# Designing a minibinder against a DUF3830 family protein

This site on a DUF3830 family protein from Bacillota poses a mixed chemical problem. Aromatic rings sit among polar side chains and exposed backbone, so a binder must cover oily surface without leaving polar groups buried and unpaired. All structures and binding changes here are computed, and none has been confirmed by measurement.

Target sequence: MDTYILEFEKGGTFEVHFLEDQAPKTAAAFQKALPLEGGCLQARFSGDEFFFGAPVAVDDENRIPPYEGAIAFNCDPQWQAVCIYYGSTIESGGEYYNLFAEIRDNLEELHNVGLRIWKEGEEKVKFRKK

Starting binder, 71 residues: DEEEELFEYLTNPEKLEELHKKYGLSEDTFKIIKKIVKKVEEIVAEVDDPDDKELYRRDAVQVIRYIIKKQ

The binder presents helices 3 and 4 to the target's F45, F51, W79 and W118 and their neighbours. Each variant is built on the running best, initially the starting binder. Residues belong to the binder unless marked as the target's.

1. The mutations are I to Y at position 36 and K to D at position 70. I36, in helix 3, rests against target F45 and W79, while K70, in helix 4, touches target Q78 and hydrogen-bonds to target Q80. For binding, the pair is predicted to be very harmful and is dropped. Y36 keeps only target F45, and D70 has no stable contact. Aspartate is probably too short to replace lysine, though either mutation could be responsible.

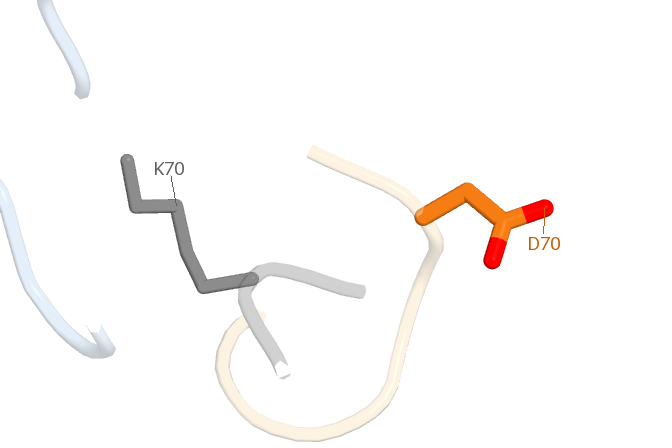
K to D at position 70, with the old binder laid onto the new pose, the old side chain gray, the new one orange, and no target residue (otherwise blue) near enough to draw. These views use one predicted model apiece and draw its polar contacts as dashes; the description keeps to bonds found in a majority of the models.

2. This variant has V to A at position 40 and I to V at position 67, which contact target F45 and W79, respectively. The predicted effect is about neutral, and the starting binder stays. A40 loses its contact, but V67 retains target W79, touches target Q78 and hydrogen-bonds to it through the backbone. D52 also gains a salt bridge to target K119, so gains may offset the loss.

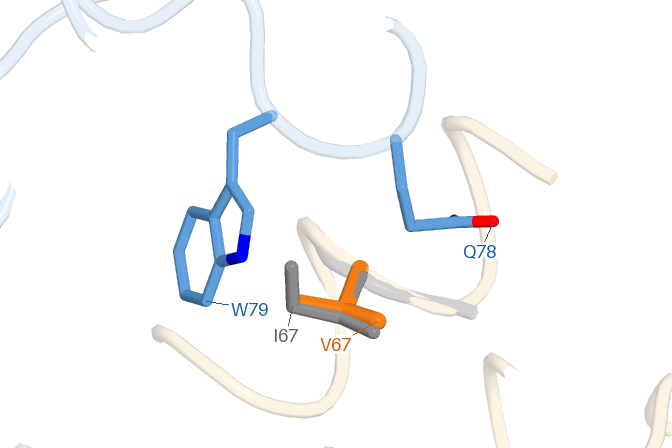
I to V at position 67, with target Q78 and W79.

3. Here the mutations are K to Q at position 39, L to M at 55, D to S at 59 and Q to N at 71. The old residues touch target F45, W118, Q42 and, faintly, Q78, respectively. This binder is expected to bind about as strongly as the running best, which stays. M55 and S59 contact target W118, and S59 hydrogen-bonds to the target's Q42 backbone. That may compensate for Q39 only grazing target F45 and N71 lacking a steady partner.

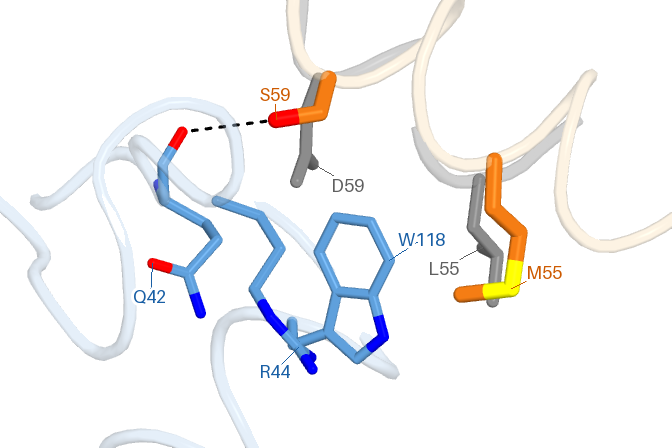
D to S at position 59 and L to M at 55, with target Q42, R44 and W118.

4. The mutations are E to N at position 8, in helix 1, and D to Y at position 28, in helix 3. Neither old residue contacts the target consistently. Predicted affinity goes up, and both mutations enter the running best. Y28 lies against target D76 and Q78 and hydrogen-bonds to the former. Elsewhere, T29 settles against target Q78 and R58 bonds to the target's W118 backbone. Replacing a carboxylate with a hydrogen-bond donor near an acid plausibly helps. N8 has no steady contact, but its contribution is not isolated.

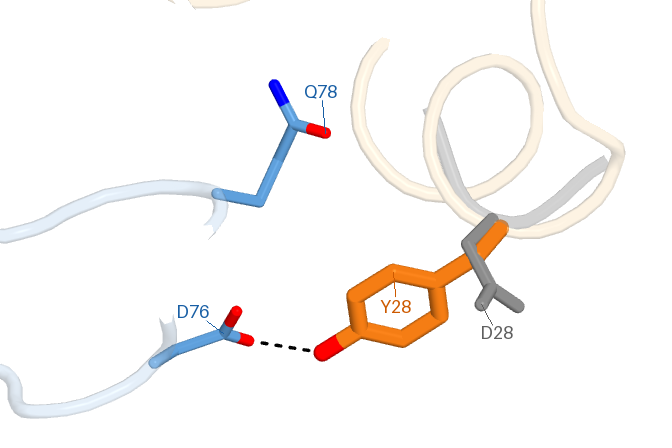
D to Y at position 28, with target D76 and Q78.

5. This variant combines I to W at position 32, D to F at 59, A to Q at 60 and Y to F at 66. I32 touches target Q78 and W79, D59 touches target Q42 and W118, and A60 has no regular partner. Y66 nestles among target L41, F51, G53 and W79, hydrogen-bonding to that tryptophan's backbone. Introducing these is predicted to lower binding sharply, so none is kept. F66 preserves the packing but lacks the hydroxyl for the bond. W32 keeps its neighbours, F59 adds target R44 and F45, and V40 loses target F45. The missing bond and crowding are both plausible causes.

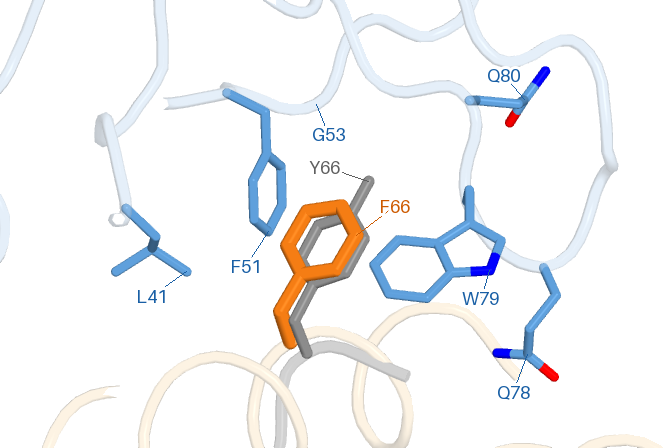
Y to F at position 66, with target L41, F51, G53 and W79.

6. The mutations are T to Y at position 29 and R to L at position 58. T29 touches and hydrogen-bonds to target Q78, and R58 bonds to the target's W118 backbone. For modelled binding, the pair is severely harmful and is discarded. The complex cannot be placed reliably, so contacts offer no explanation, although leucine's side chain cannot donate arginine's hydrogen bond.

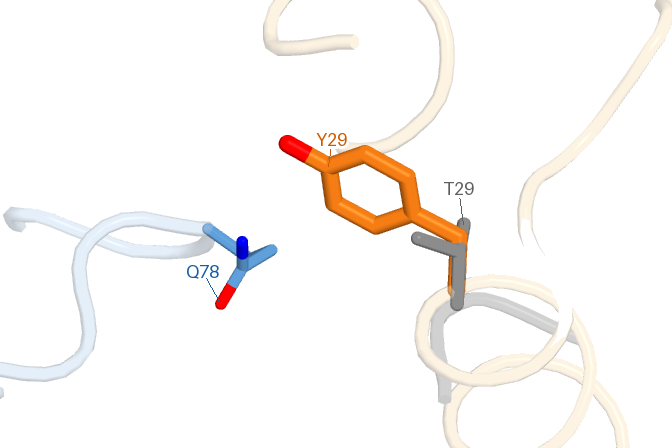
T to Y at position 29, with target Q78.

7. This variant carries Y to H at position 56, Y to M at 66, K to R at 70 and Q to R at 71. Y56 lies against target R44 and W118, Y66 sits by target F51 and W79, K70 bonds to target Q80, and Q71 brushes target Q78. The computed effect is strongly unfavorable, and the running best stands. No dependable binding geometry emerges. Losing two interface tyrosines is a reasonable but unproven explanation.

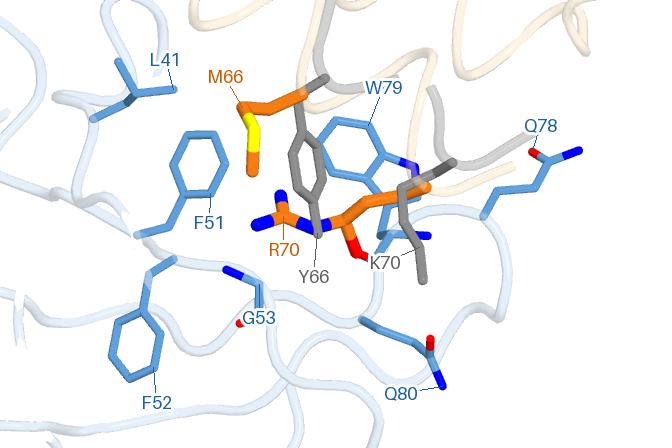
K to R at position 70 and Y to M at 66, with target L41, F51, Q78, W79 and Q80.

8. The mutations are Y to F at position 28 and R to E at position 58. The old side chains hydrogen-bond to target D76 and the target's W118 backbone, respectively. This binder is predicted to bind far more weakly than the running best and is set aside. F28 touches only target Q78, E58 has no lasting contact, and T29 and D59 lose some packing. Neither new side chain can donate the original bond, which probably contributes.

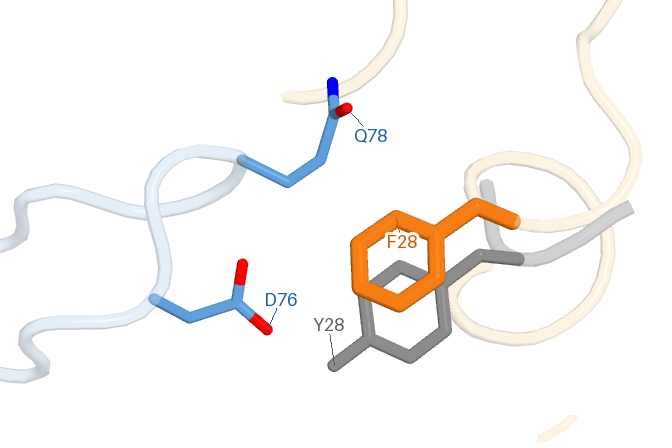
Y to F at position 28, with target D76 and Q78.

9. Here D to L at position 59 accompanies K to Y at position 70. D59 contacts target Q42 and W118, and K70 contacts target Q78 and Q80. Under these mutations, predicted affinity goes down steeply, and neither is retained. The binder's placement is too uncertain to read contacts from. Bulkier, less polar side chains may fit poorly beside these target glutamines.

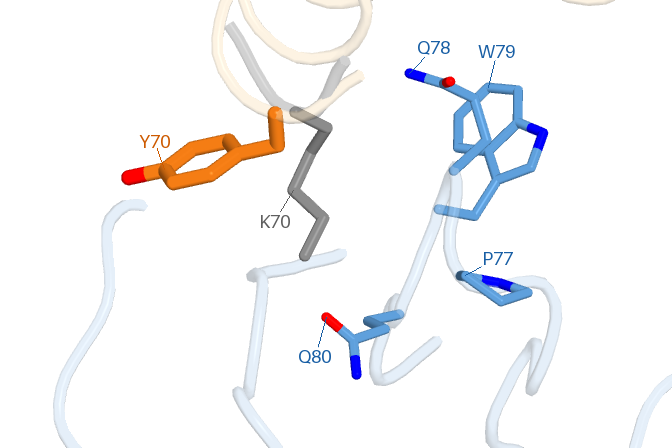
K to Y at position 70, with the variant laid onto the earlier design's pose beside target P77, Q78, W79 and Q80.

10. The mutations are K to Y at position 39 and V to A at position 63. Both old residues touch target F45, and V63 also reaches target F51 and W79. Introducing the pair is expected to lower binding, so it is dropped. Y39 only skims target F45, while A63 keeps that ring and loses the other two. Alanine seems too small to fill the space among three aromatic rings.

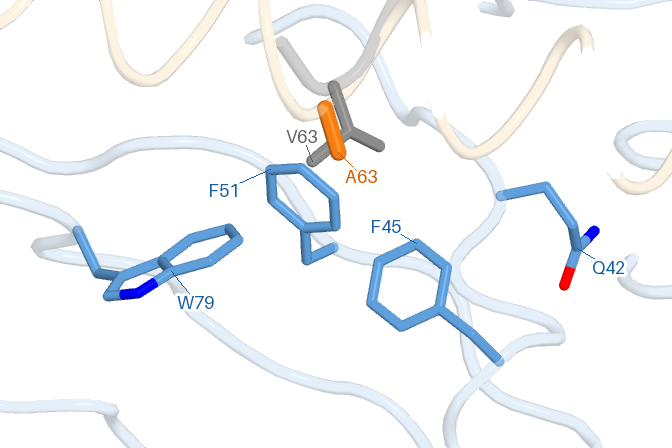
V to A at position 63, with target Q42, F45, F51 and W79.

11. This variant has I to H at position 32 and Y to R at position 66. I32 rests on target Q78 and W79, and Y66 contacts target L41, F51, G53 and W79. For binding, the mutations are predicted to be highly damaging, and the running best is unchanged. There is no trustworthy pose to inspect, but more polar side chains probably suit this largely nonpolar patch poorly.

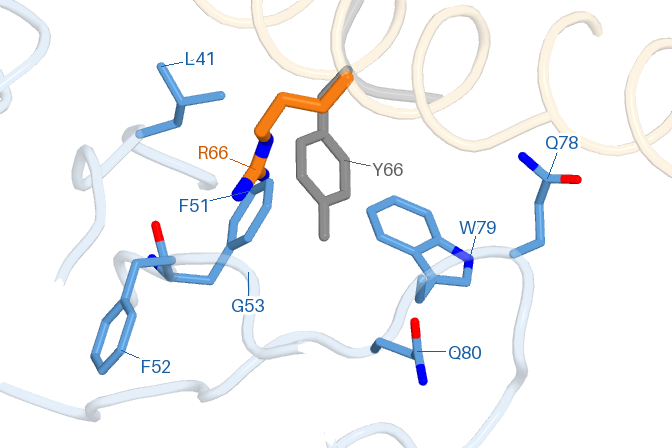
Y to R at position 66, with the variant laid onto the earlier design's pose beside target L41, F51, G53 and W79.

12. The mutations are I to F at position 43 and L to R at position 55. I43 touches target F45, and L55 lies against target W118 and K119. The modelled effect is unfavorable for binding, and neither is kept. F43 contacts target R44 and F45, while R55 gives up leucine's packing and sits near target R44. Repulsion between the two arginines is a likely contributor.

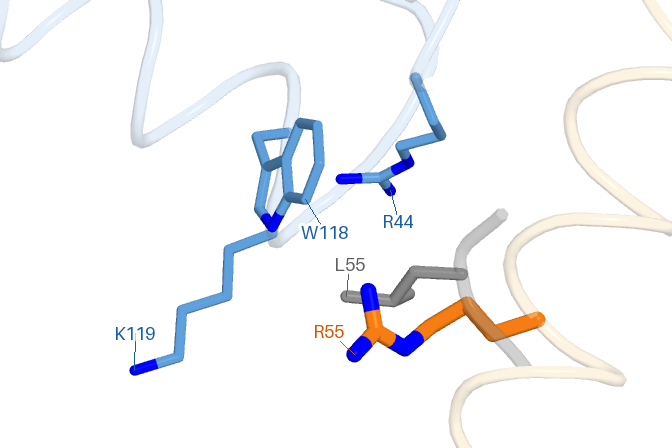
L to R at position 55, with target R44, W118 and K119.

13. This variant combines I to V at position 43, Y to R at 56, Q to N at 62 and V to I at 63. I43 touches target F45, Y56 target R44 and W118, Q62 target L41, and V63 target F45, F51 and W79. It is predicted to bind more weakly than the running best and is dropped. V43 and I63 retain their partners, but N62 scarcely reaches target L41. R56 bonds to the target's R44 backbone, while positions 56, 58 and 59 all lose target W118, which may explain the decline.

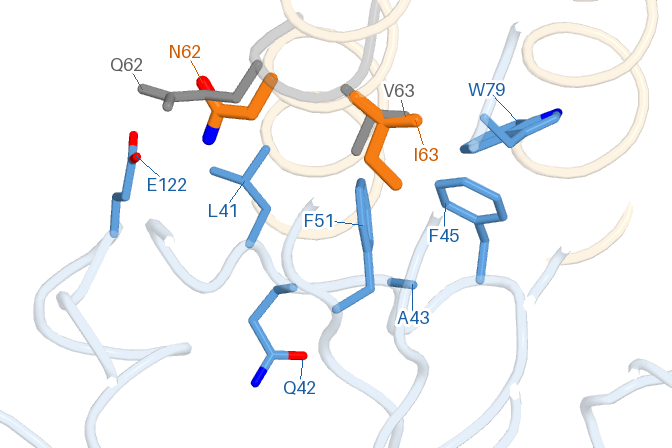
V to I at position 63 and Q to N at 62, with target L41, A43, F45, F51 and W79.

14. The mutations are L to V at positions 10 and 25, R to Y at 57 and K to R at 70. Only K70 has steady contacts, with target Q78 and Q80. Predicted affinity holds roughly steady, and the running best stays. R70 keeps those contacts and adds hydrogen bonds to the target's P77, Q78 and W79 backbone, while K35 forms a salt bridge with target E95. T29 and R58 lose their hydrogen bonds, perhaps cancelling the gains.

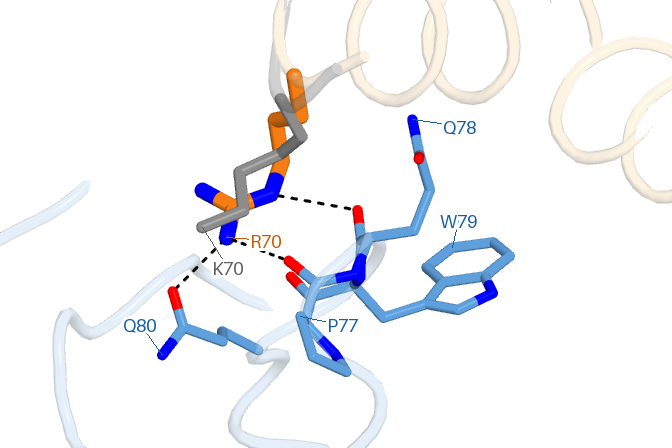
K to R at position 70, with target P77, Q78, W79 and Q80.

15. Here R to K at position 58 accompanies K to E at position 70. The old residues bond to the target's W118 backbone and target Q80, respectively. Introducing both is predicted to lower binding, so neither carries forward. K58 makes no stable contact and E70 merely brushes target Q78. A new bond from D59 to the target's R44 backbone apparently cannot make up for these losses.

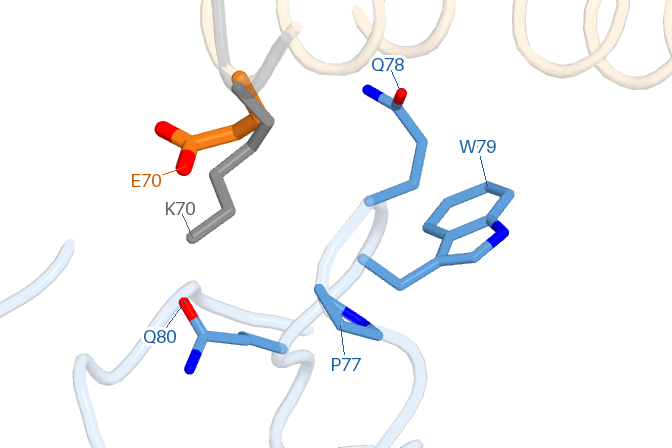
K to E at position 70, with target P77, Q78, W79 and Q80.

16. The mutations are K to N at position 35, I to R at 43, E to R at 54 and D to A at 59. I43 touches target F45 and D59 touches target Q42 and W118, while K35 and E54 lack steady partners. For binding, the set is predicted to be beneficial, and all four enter the running best. R43 contacts target F45 and E91 and hydrogen-bonds to the former's backbone. A59 and Y56 now meet target F45, and R58 adds a bond to the target's K119 backbone. N35 and R54 remain without partners. Fuller enclosure of target F45 may explain the gain, though no single mutation can be credited.

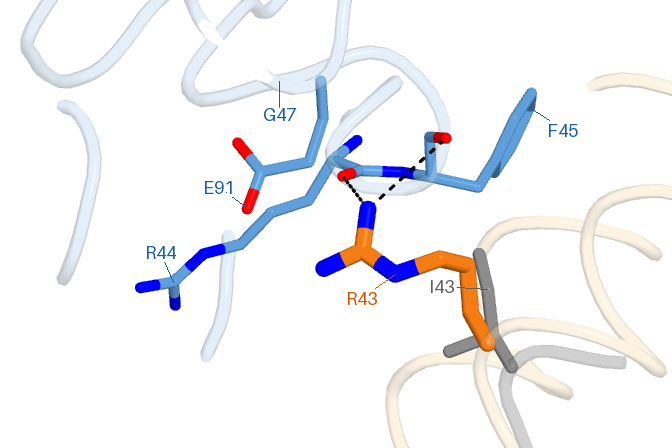
I to R at position 43, with target R44, F45, G47 and E91.

The best design overall is variant 16, which also carries both mutations from variant 4. It has a confidently modelled interface and is predicted to bind better than the start.

Final sequence: DEEEELFNYLTNPEKLEELHKKYGLSEYTFKIIKNIVKKVEERVAEVDDPDDKRLYRRAAVQVIRYIIKKQ

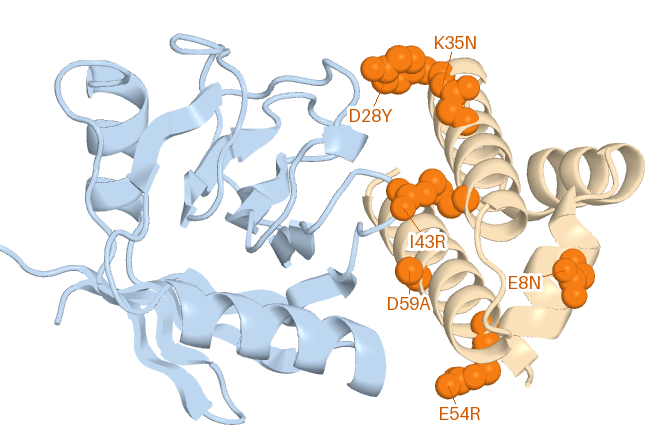
The final complex, with the target pale blue, the binder pale orange and side chains that differ from the start as orange spheres.

The predictions favor a nonpolar centre, with I32, I36, V40, V63 and I67 covering the patch formed by target F45, F51 and W79. They favor tyrosine at position 66, which supplies both a ring and a hydrogen bond to target backbone, and L55 and Y56 against target W118. Around this centre, they favor hydrogen-bond donors: Y28 toward target D76, T29 toward target Q78, R43 and R58 toward target backbone, and lysine or possibly arginine at 70 toward target Q80. Small side chains appear to suit position 59.

The predictions argue against acids at 58 or 70, large hydrophobic residues at 59, a positive charge at 55 near target R44, and replacing Y56, V63 or Y66. Because every variant combines mutations, each of these preferences remains an inference.